# Designing a minibinder against a Bacteroidota DUF4279 protein

A phenylalanine on a loop, with a tryptophan two residues along, marked this site on the DUF4279 domain-containing protein from Bacteroidota.

Target sequence: MGSCYELRISSDSDQKIAIESILGKSDGDPDFSWWRMVIEEDAPLFNEALPHFLNLLEHQIDELTLIGISADLISIWYLYAYEGQCNMEFGPDFTRRLGKLGVSLCISCWEK

Starting 74-residue minibinder: SAAAREFKRLAEEATESGDEEEMVRNFAGIVRELADVPEPELQRMFDAFMGEKLGMPPAESNRMFFRVRQAAKQ

Structure prediction before any mutation:
């Protein structure tokens, strides 16, 4: 399995339906109520996934809050399969925006 | 998916006691049984299940899954 980014939202089934109307159909397994957006390493948007997630959240956080999704139910995940050295860089714009939203960044990395 | 349904079925039994140490052991067994499922996908399913069933925050379930993985290697 290669690298990917995920936007994860903890939800029940009714909330999941509402999130899909706001953010699009879930990429998660339909047997779970959690909503996920997955950007795989071979996707065109992969190298812009983090800014993309921040843009979505900044535009939609008020509507998500109205359906019961507070920021503590939202997390951004980086699943990183690395070769040799595991290097990551998060610029000050990204860290500022993430902190303002109150959303967690979670990293899971493993050597190929 | 069939893997998700099987995971949920096994996980329901694994969480019946409510005892954390027993749950870690039970989920270690599930991880070994579902060895053909990539580990990041098992982690996704674990996080989703614990959130749905027990209201567990993602940070907490992630830490618990680390313990599950260690137990599964034994």
């Amino acid at each position: 399995m290669g690298s990917c980014y995920e936007l994860r939202i903890s939800s029940d089934s009714d909330q999941k339906i509402a999130i899909e109307s706001i953010l699009g159909k879930s990429d998660g397994d339909p047997d779970f109520s959690w909503w996920r957006m997955v950007i795989e390493e071979d996707a065109p948007l992969f190298n812009e996934a983090l800014p993309h997630f921040l843009n979505l959240l900044e535009h939609q956080i008020d509507e998500l809050t109205l359906i019961g999704i507070s920021a503590d139910l939202i997390s951004i995940w980086y699943l990183y399969a690395y070769e040799g050295q595991c290097n990551m860089e998060f610029g000050p714009d990204f860290t500022r925006r993430l902190g303002k939203l109150g959303v967690s960044l979670c990293i899971s990395c493993w050597e190929k | 998916s069939a893997a998700a349904r099987e995971f949920k079925r096994l996980a329901e039994e694994a969480t019946e006691s409510g005892d954390e140490e027993e749950m870690v052991r039970n989920f270690a067994g599930i991880v070994r049984e579902l060895a053909d499922v990539p580990e990041p996908e098992l982690q996704r399913m674990f996080d989703a299940f614990m959130g749905e069933k027990l209201g567990m925050p993602p940070a907490e379930s992630n830490r618990m899954f680390f313990r599950v993985r260690q137990a599964a290697k034994q």

All structures and binding effects here were computed, not measured. Residues belong to the binder unless labelled as the target's.

At the start, helix 1 lay against target Asp29, Asp31 and Phe32. Helix 3 ran across the site from target Trp110 to Phe32 and Trp34, and helix 4 reached target Trp34 and Trp77.

## Trial 1

Mutating Pro38 to Gln and Glu52 to Thr diminished predicted binding. Loop residue Pro38 had rested on target Met1, while Glu52 in helix 3 had touched target Phe32 and hydrogen-bonded to target Ser33. Threonine may have been too short for those bonds, but the mutant could not be placed reliably enough to tell.

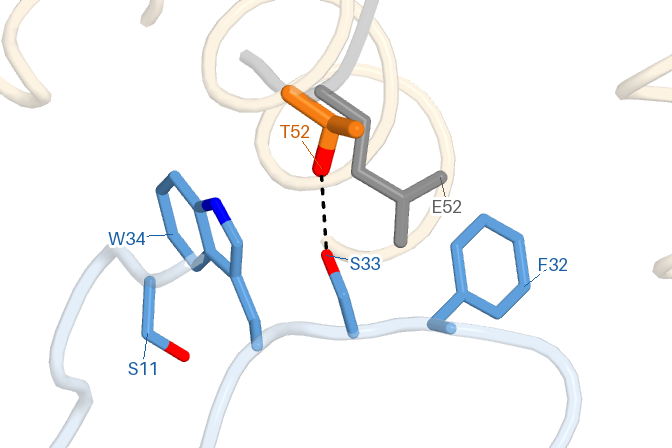
Glu52 to Thr, with the old side chain gray, the new one orange, and target Phe32, Ser33 and Trp34 blue. Only one of the repeated predictions is pictured each time, with dashes for its possible hydrogen bonds; a bond that most other predictions lack is treated as absent in the text.

## Trial 2

When Ala4 to Phe and Arg44 to Ile were introduced into the starting design, modelled binding weakened. Ala4 in helix 1 had sat against target Asp29 and Phe32, and Arg44 in helix 3 had formed a salt bridge with target Glu6. The new complex was too uncertain to show why the pair failed.

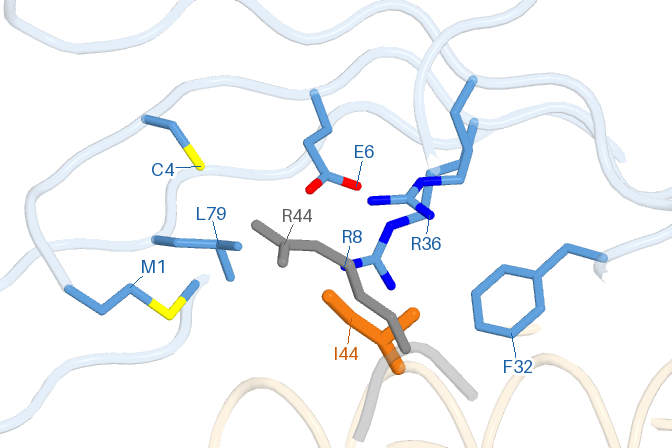
Arg44 to Ile near target Glu6, Arg8 and Arg36.

## Trial 3

The binder carrying Arg44 to Phe and Met45 to Trp, both in helix 3, far outperformed the start in predicted binding. Despite its salt bridge, Arg44 had held a positive charge close to target Arg8 and Arg36. Phe44 instead nestled among target Arg8, Gly28, Trp34 and Arg36. A neutral ring can lie against arginines without repulsion, which plausibly helped.

Trp45 kept methionine's contact with target Phe32 while offering a broader aromatic face, so the credit could not be divided. Both mutations were carried forward.

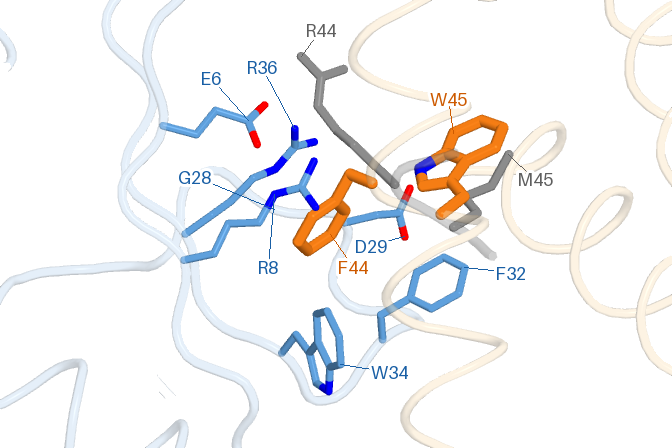
Arg44 to Phe and Met45 to Trp with target Arg8, Phe32, Trp34 and Arg36.

## Trial 4

Lys8 to Thr and Phe44 to Ile, placed in the best design so far, shifted computed binding sharply for the worse. Lys8 in helix 1 had hydrogen-bonded to the backbone of target Asp31, whereas threonine only grazed target Phe32. Ile44 still met the target arginines but lost target Gly28 and Trp34, suggesting that a smaller hydrophobe could not replace the ring.

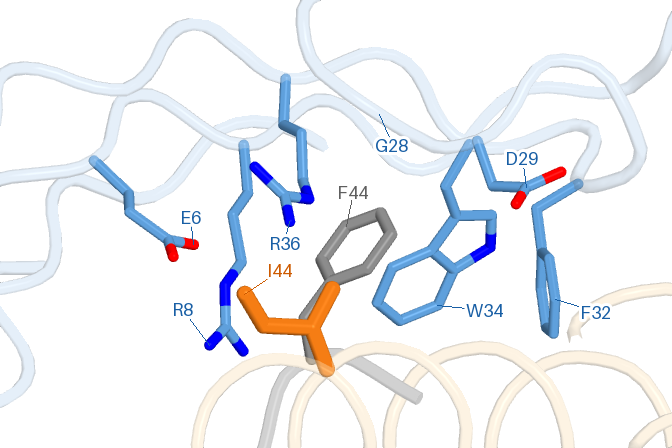
Phe44 to Ile among target Arg8, Gly28, Trp34 and Arg36.

## Trial 5

Taken together, Trp45 to Ala and Asn62 to Met appeared to strongly disfavor predicted binding. Ala45 still touched target Phe32, though with much less side chain to offer. In helix 4, Met62 kept target Trp77 and added target Cys106, but gave up asparagine's hydrogen bond to the backbone of target Ile107. Either change could have been costly.

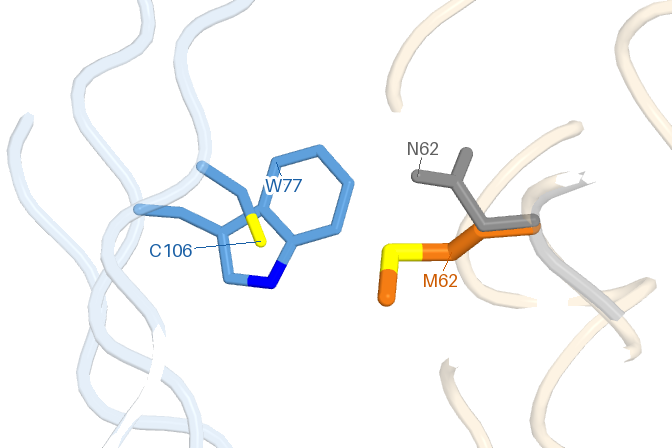
Asn62 to Met beside target Trp77 and Cys106, with the old binder laid onto the new pose.

## Trial 6

Mutating Ala48 to Ile and Phe49 to Trp, both in helix 3, greatly diminished modelled binding. Ile48 met target Phe32 and Trp34 just as alanine had, and Trp49 lost phenylalanine's faint contact with target Phe32. The added bulk may have displaced the helix, since Glu39, Pro40 and Gln43 all lost contacts farther along it.

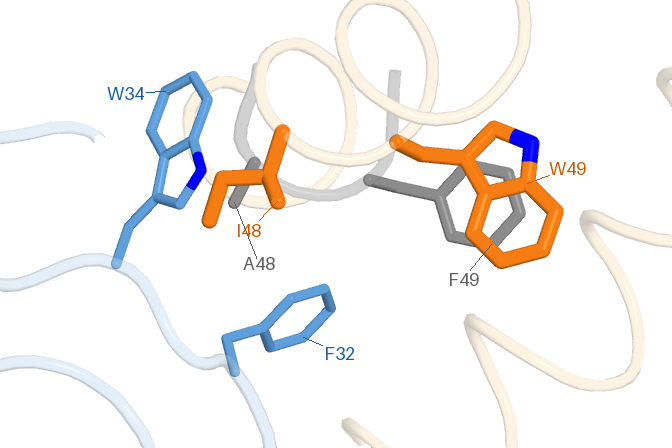
Ala48 to Ile and Phe49 to Trp with target Phe32 and Trp34.

## Trial 7

When Phe44 to Trp and Gly51 to Ile entered the best design so far, predicted binding was much weaker. Trp44 added target Phe32 to its neighbors, and Ile51 in helix 3 leaned on target Trp34, which glycine had only brushed. However, Glu52 lost its bond to the backbone of target Ser33, and Glu39 left target Trp110. Local gains perhaps came at the expense of the overall fit.

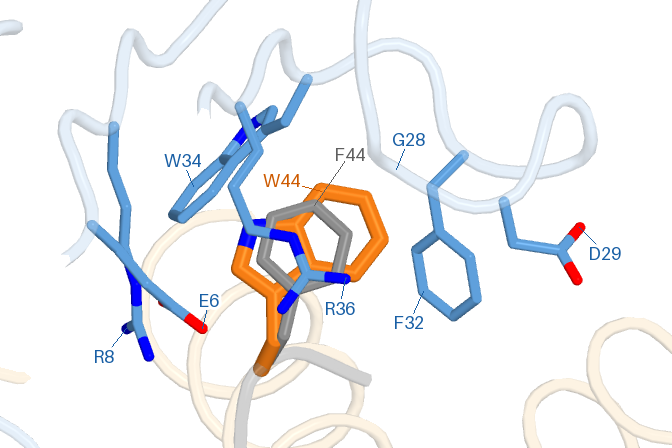
Phe44 to Trp among target Arg8, Phe32, Trp34 and Arg36.

## Trial 8

The binder carrying Phe44 to Tyr and Ala48 to Ser fell far below the best design so far in computed binding. Tyr44 kept the ring's contacts, reached target Phe32 and hydrogen-bonded to the backbone of target Trp34. Ser48 kept alanine's partners. These contacts did not explain the drop, though burying hydroxyls can be costly and the start of helix 3 again lost contacts.

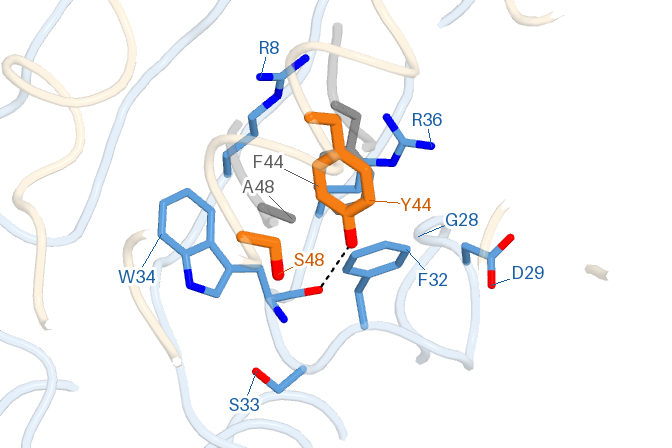
Phe44 to Tyr and Ala48 to Ser with target Arg8, Phe32, Trp34 and Arg36.

## Trial 9

Asp47 to Lys and Ala48 to Gly, placed in helix 3, shifted predicted binding very unfavorably. Asp47 had formed a salt bridge with target Arg8, which lysine would be expected to repel. Glycine removed the methyl group facing target Phe32 and Trp34, and it tends to loosen helices. No dependable complex emerged to check either explanation.

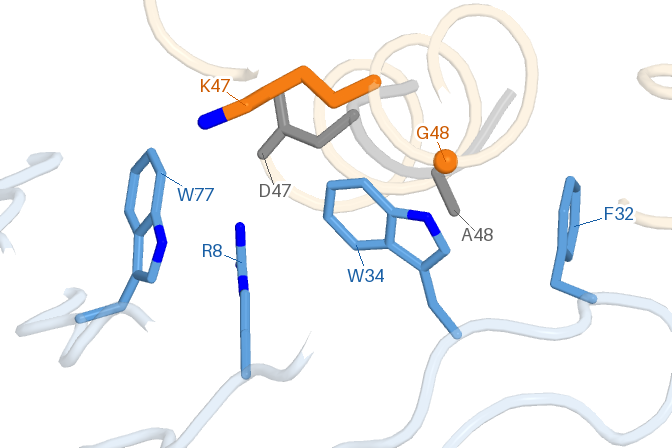
Asp47 to Lys and Ala48 to Gly near target Arg8, Phe32, Trp34 and Trp77.

## Trial 10

As a pair, Thr15 to Val and Glu39 to Tyr appeared to favor modelled binding. Position 15 in helix 1 had no lasting target contact before or after. At the start of helix 3, Glu39 had touched target Trp110. Tyrosine kept that contact, reached target Leu79 and hydrogen-bonded to target Ser108.

A ring with a polar tip suits such a hydrophobic patch bordered by serine, making Tyr39 the likelier contributor, although it was not tested alone. Both mutations were carried forward.

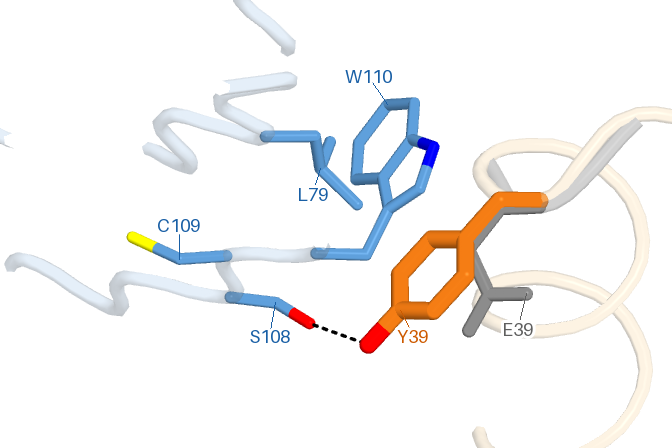
Glu39 to Tyr beside target Leu79, Ser108 and Trp110.

## Trial 11

Mutating Lys8 to His and Asp47 to Tyr sharply diminished predicted binding. His8 touched target Asp31 and Phe32 but lacked lysine's hydrogen bond to the target backbone. Tyr47 lay against target Trp77, giving up target Trp34 and the salt bridge to target Arg8. The new packing apparently did not repay the lost polar interactions.

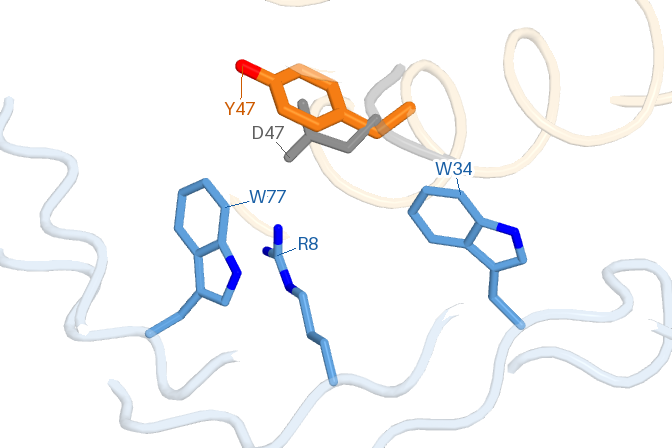
Asp47 to Tyr with target Arg8, Trp34 and Trp77.

## Trial 12

When Tyr39 to Leu and Ala48 to Ser were introduced, computed binding weakened greatly. Leu39 lost all of tyrosine's partners and merely brushed target Met1, while Gln43 came away from target Trp77 and Leu79. Ser48 again preserved alanine's contacts. The visible damage lay around position 39, but serine could also have contributed.

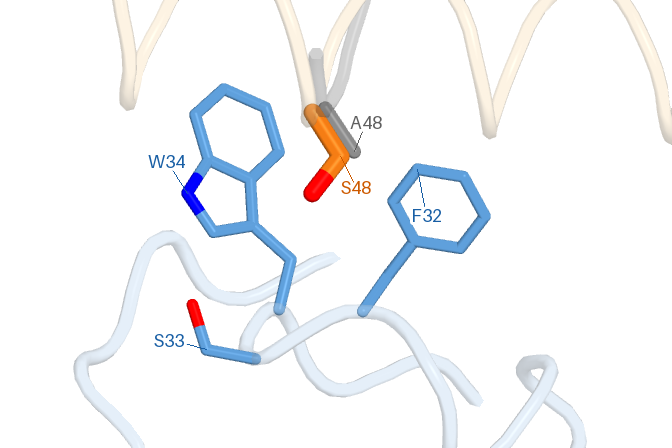
Ala48 to Ser beside target Phe32, Ser33 and Trp34.

## Trial 13

The binder carrying Tyr39 to Met and Gln43 to Val underperformed the best design so far in predicted binding. Of these helix 3 neighbors, Met39 retained only target Trp110 and Val43 only target Leu79. Neither replaced the hydrogen bonds to target Ser108, and together they probably covered the target's strands less well.

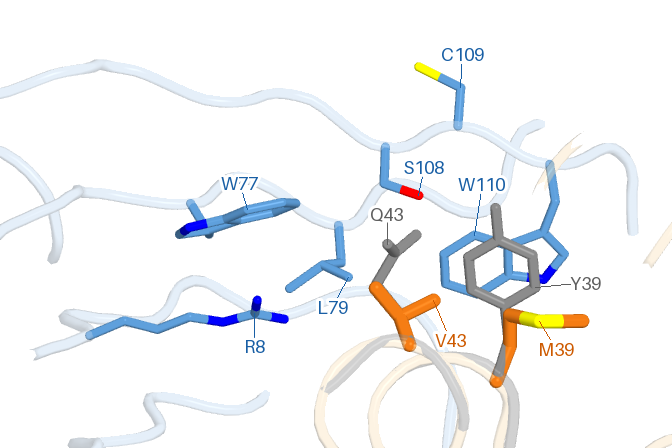
Gln43 to Val and Tyr39 to Met with target Trp77, Leu79, Ser108 and Trp110.

## Trial 14

Tyr39 to Lys and Phe44 to Asn, placed in the best design so far, moved modelled binding steeply downward. Lys39 found no stable partner. Asn44 hydrogen-bonded to target Arg36 but lost target Gly28 and Trp34. That bond seemed a poor exchange for the surface both rings had covered.

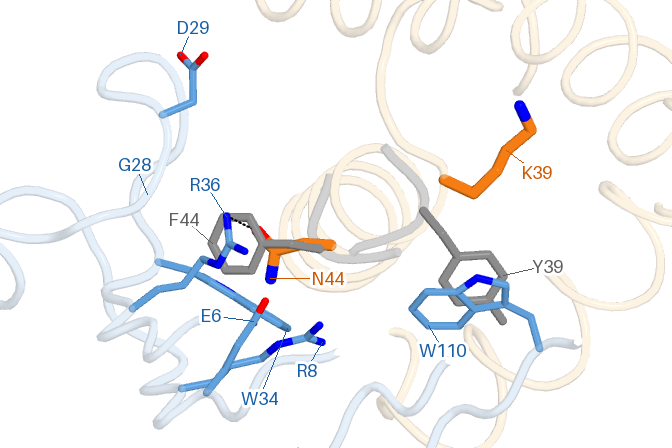
Phe44 to Asn and Tyr39 to Lys with target Arg8, Trp34, Arg36 and Trp110.

## Trial 15

Taken together, Glu41 to Gln and Phe49 to Leu appeared to strongly disfavor predicted binding. In helix 3, Glu41's salt bridge with target Arg36 became a hydrogen bond from neutral glutamine. Position 49 only skimmed target Phe32 either way. The lost charge offered a plausible cause, though Phe49 might also have supported the binder's fold.

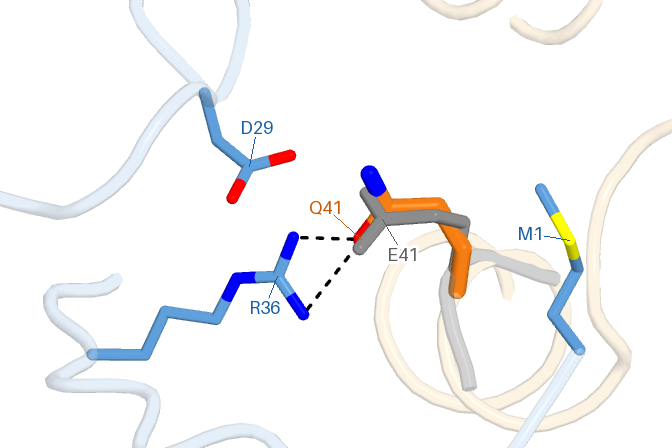
Glu41 to Gln near target Met1, Asp29 and Arg36.

## Trial 16

Mutating Asp47 to Asn and Phe49 to Val greatly diminished computed binding. Asn47 stayed against target Trp34 without the salt bridge to target Arg8, while Val49 made firmer contact with target Phe32. Since asparagine nearly matches aspartate in shape, this hinted at a role for charge, although the change at 49 again clouded the comparison.

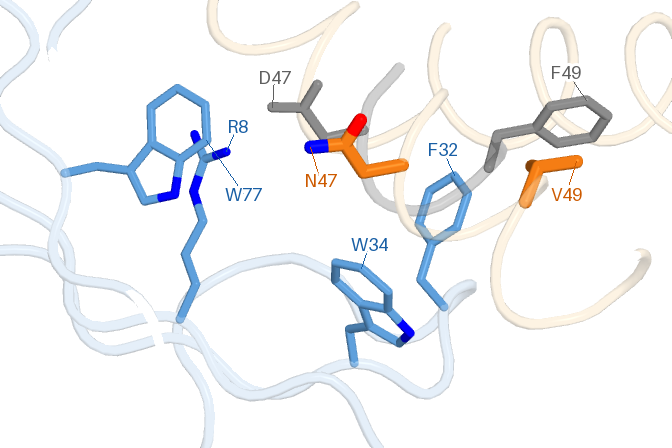
Asp47 to Asn and Phe49 to Val with target Arg8, Phe32 and Trp34.

## Trial 17

When Asp47 to Glu and Asn62 to Tyr were introduced, predicted binding was much weaker. Glu47 kept the bridge to target Arg8, and Tyr62 kept its contacts with target Trp77 and Ile107, so local contacts gave no explanation. Tyr39 and Gln43 both left target Leu79, perhaps because the larger side chains nudged the binder.

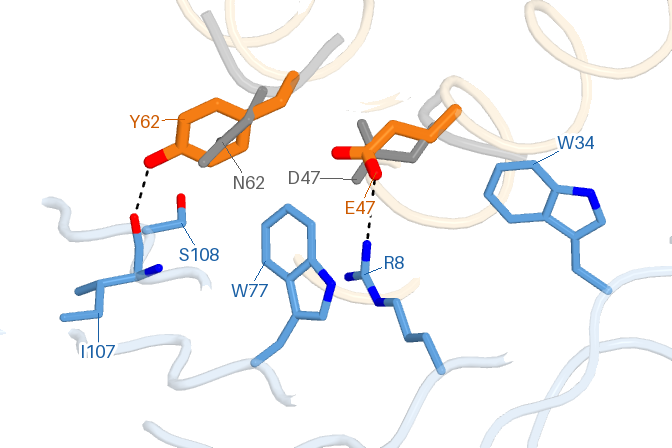
Asp47 to Glu and Asn62 to Tyr with target Arg8, Trp77 and Ile107.

## Trial 18

The binder carrying Phe44 to Tyr and Trp45 to Arg trailed far behind the best design so far in modelled binding. Its position on the target was uncertain, leaving the new contacts unknown. Arginine replaced the aromatic partner of target Phe32 with a charge, a plausible penalty, but Tyr44 had also appeared in an earlier losing pair.

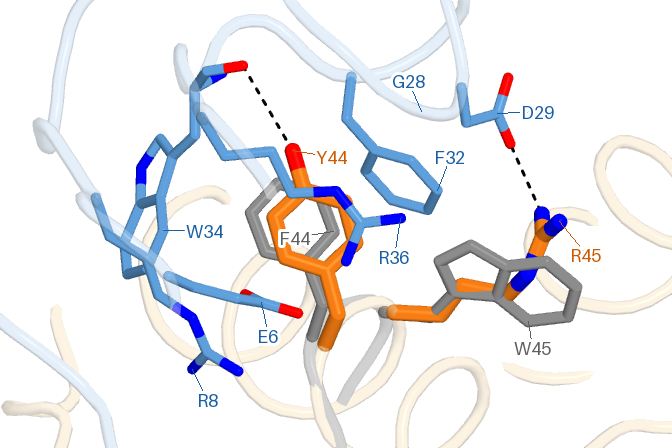
Phe44 to Tyr and Trp45 to Arg near target Arg8, Phe32, Trp34 and Arg36.

## Trial 19

Ala4 to Ser and Gln43 to Lys, placed in the best design so far, shifted predicted binding favorably. Ser4 kept alanine's contact with target Asp29 and added hydrogen bonds to target Asp29 and Asp31, as suits a small donor beside an acidic loop. Lys43 lost glutamine's bond to target Ser108 but still lay along target Trp77 and Leu79, where its long chain and charge may have suited the aromatic ring.

The pair won even though Asn62 lost its contacts and Ser1 lost a bond to target Asp31. Neither mutation was isolated, and both were kept.

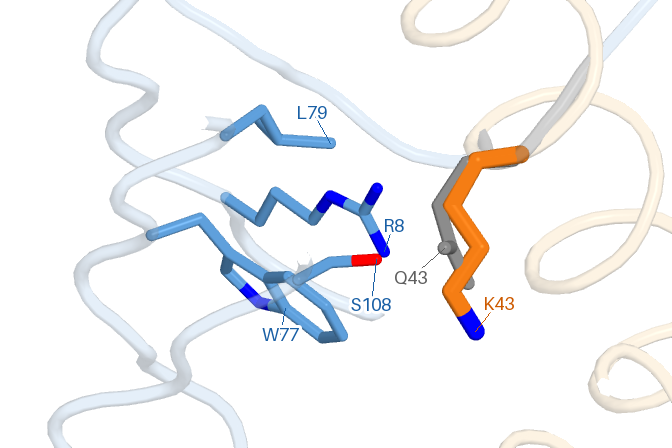
Gln43 to Lys with target Arg8, Trp77, Leu79 and Ser108.

## The best design and what this target wants

Trial 19 gave the best design overall, predicted to bind far better than the start and with a confidently modelled interface. It carried Ala4 to Ser, Thr15 to Val, Glu39 to Tyr, Gln43 to Lys, Arg44 to Phe and Met45 to Trp.

Final sequence: SAASREFKRLAEEAVESGDEEEMVRNFAGIVRELADVPYPELKFWFDAFMGEKLGMPPAESNRMFFRVRQAAKQ

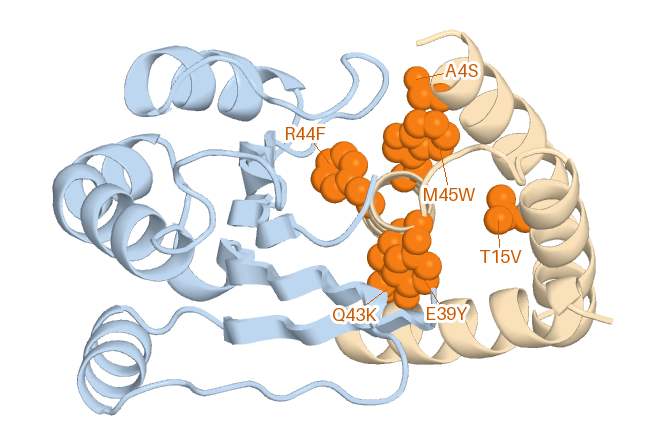
The final complex, with the target pale blue, the binder pale orange and the side chains that differ from the start as orange spheres.

Because mutations came in pairs, preferences at single positions remained inferences. The predictions favored an interface carried by an aromatic helix 3: tyrosine at 39 against target Leu79 and Trp110, phenylalanine at 44 among target Arg8, Trp34 and Arg36, and tryptophan at 45 on target Phe32.

Around those rings, they favored Glu41 and Asp47 to pair with the target arginines, a long polar side chain at 43, little alanine at 48, and Glu52 to bond with target Ser33. On helix 1, they favored hydrogen-bond donors at 4 and 8 facing the target's acidic loop.

The predictions went against pairs that replaced those rings, even with a larger or more polar ring at 44, and against pairs that removed the acids, lengthened Asp47, or changed Ala48 or Phe49. They also tended to disfavor new local contacts that came at the cost of helix 3's fit across the target's strands.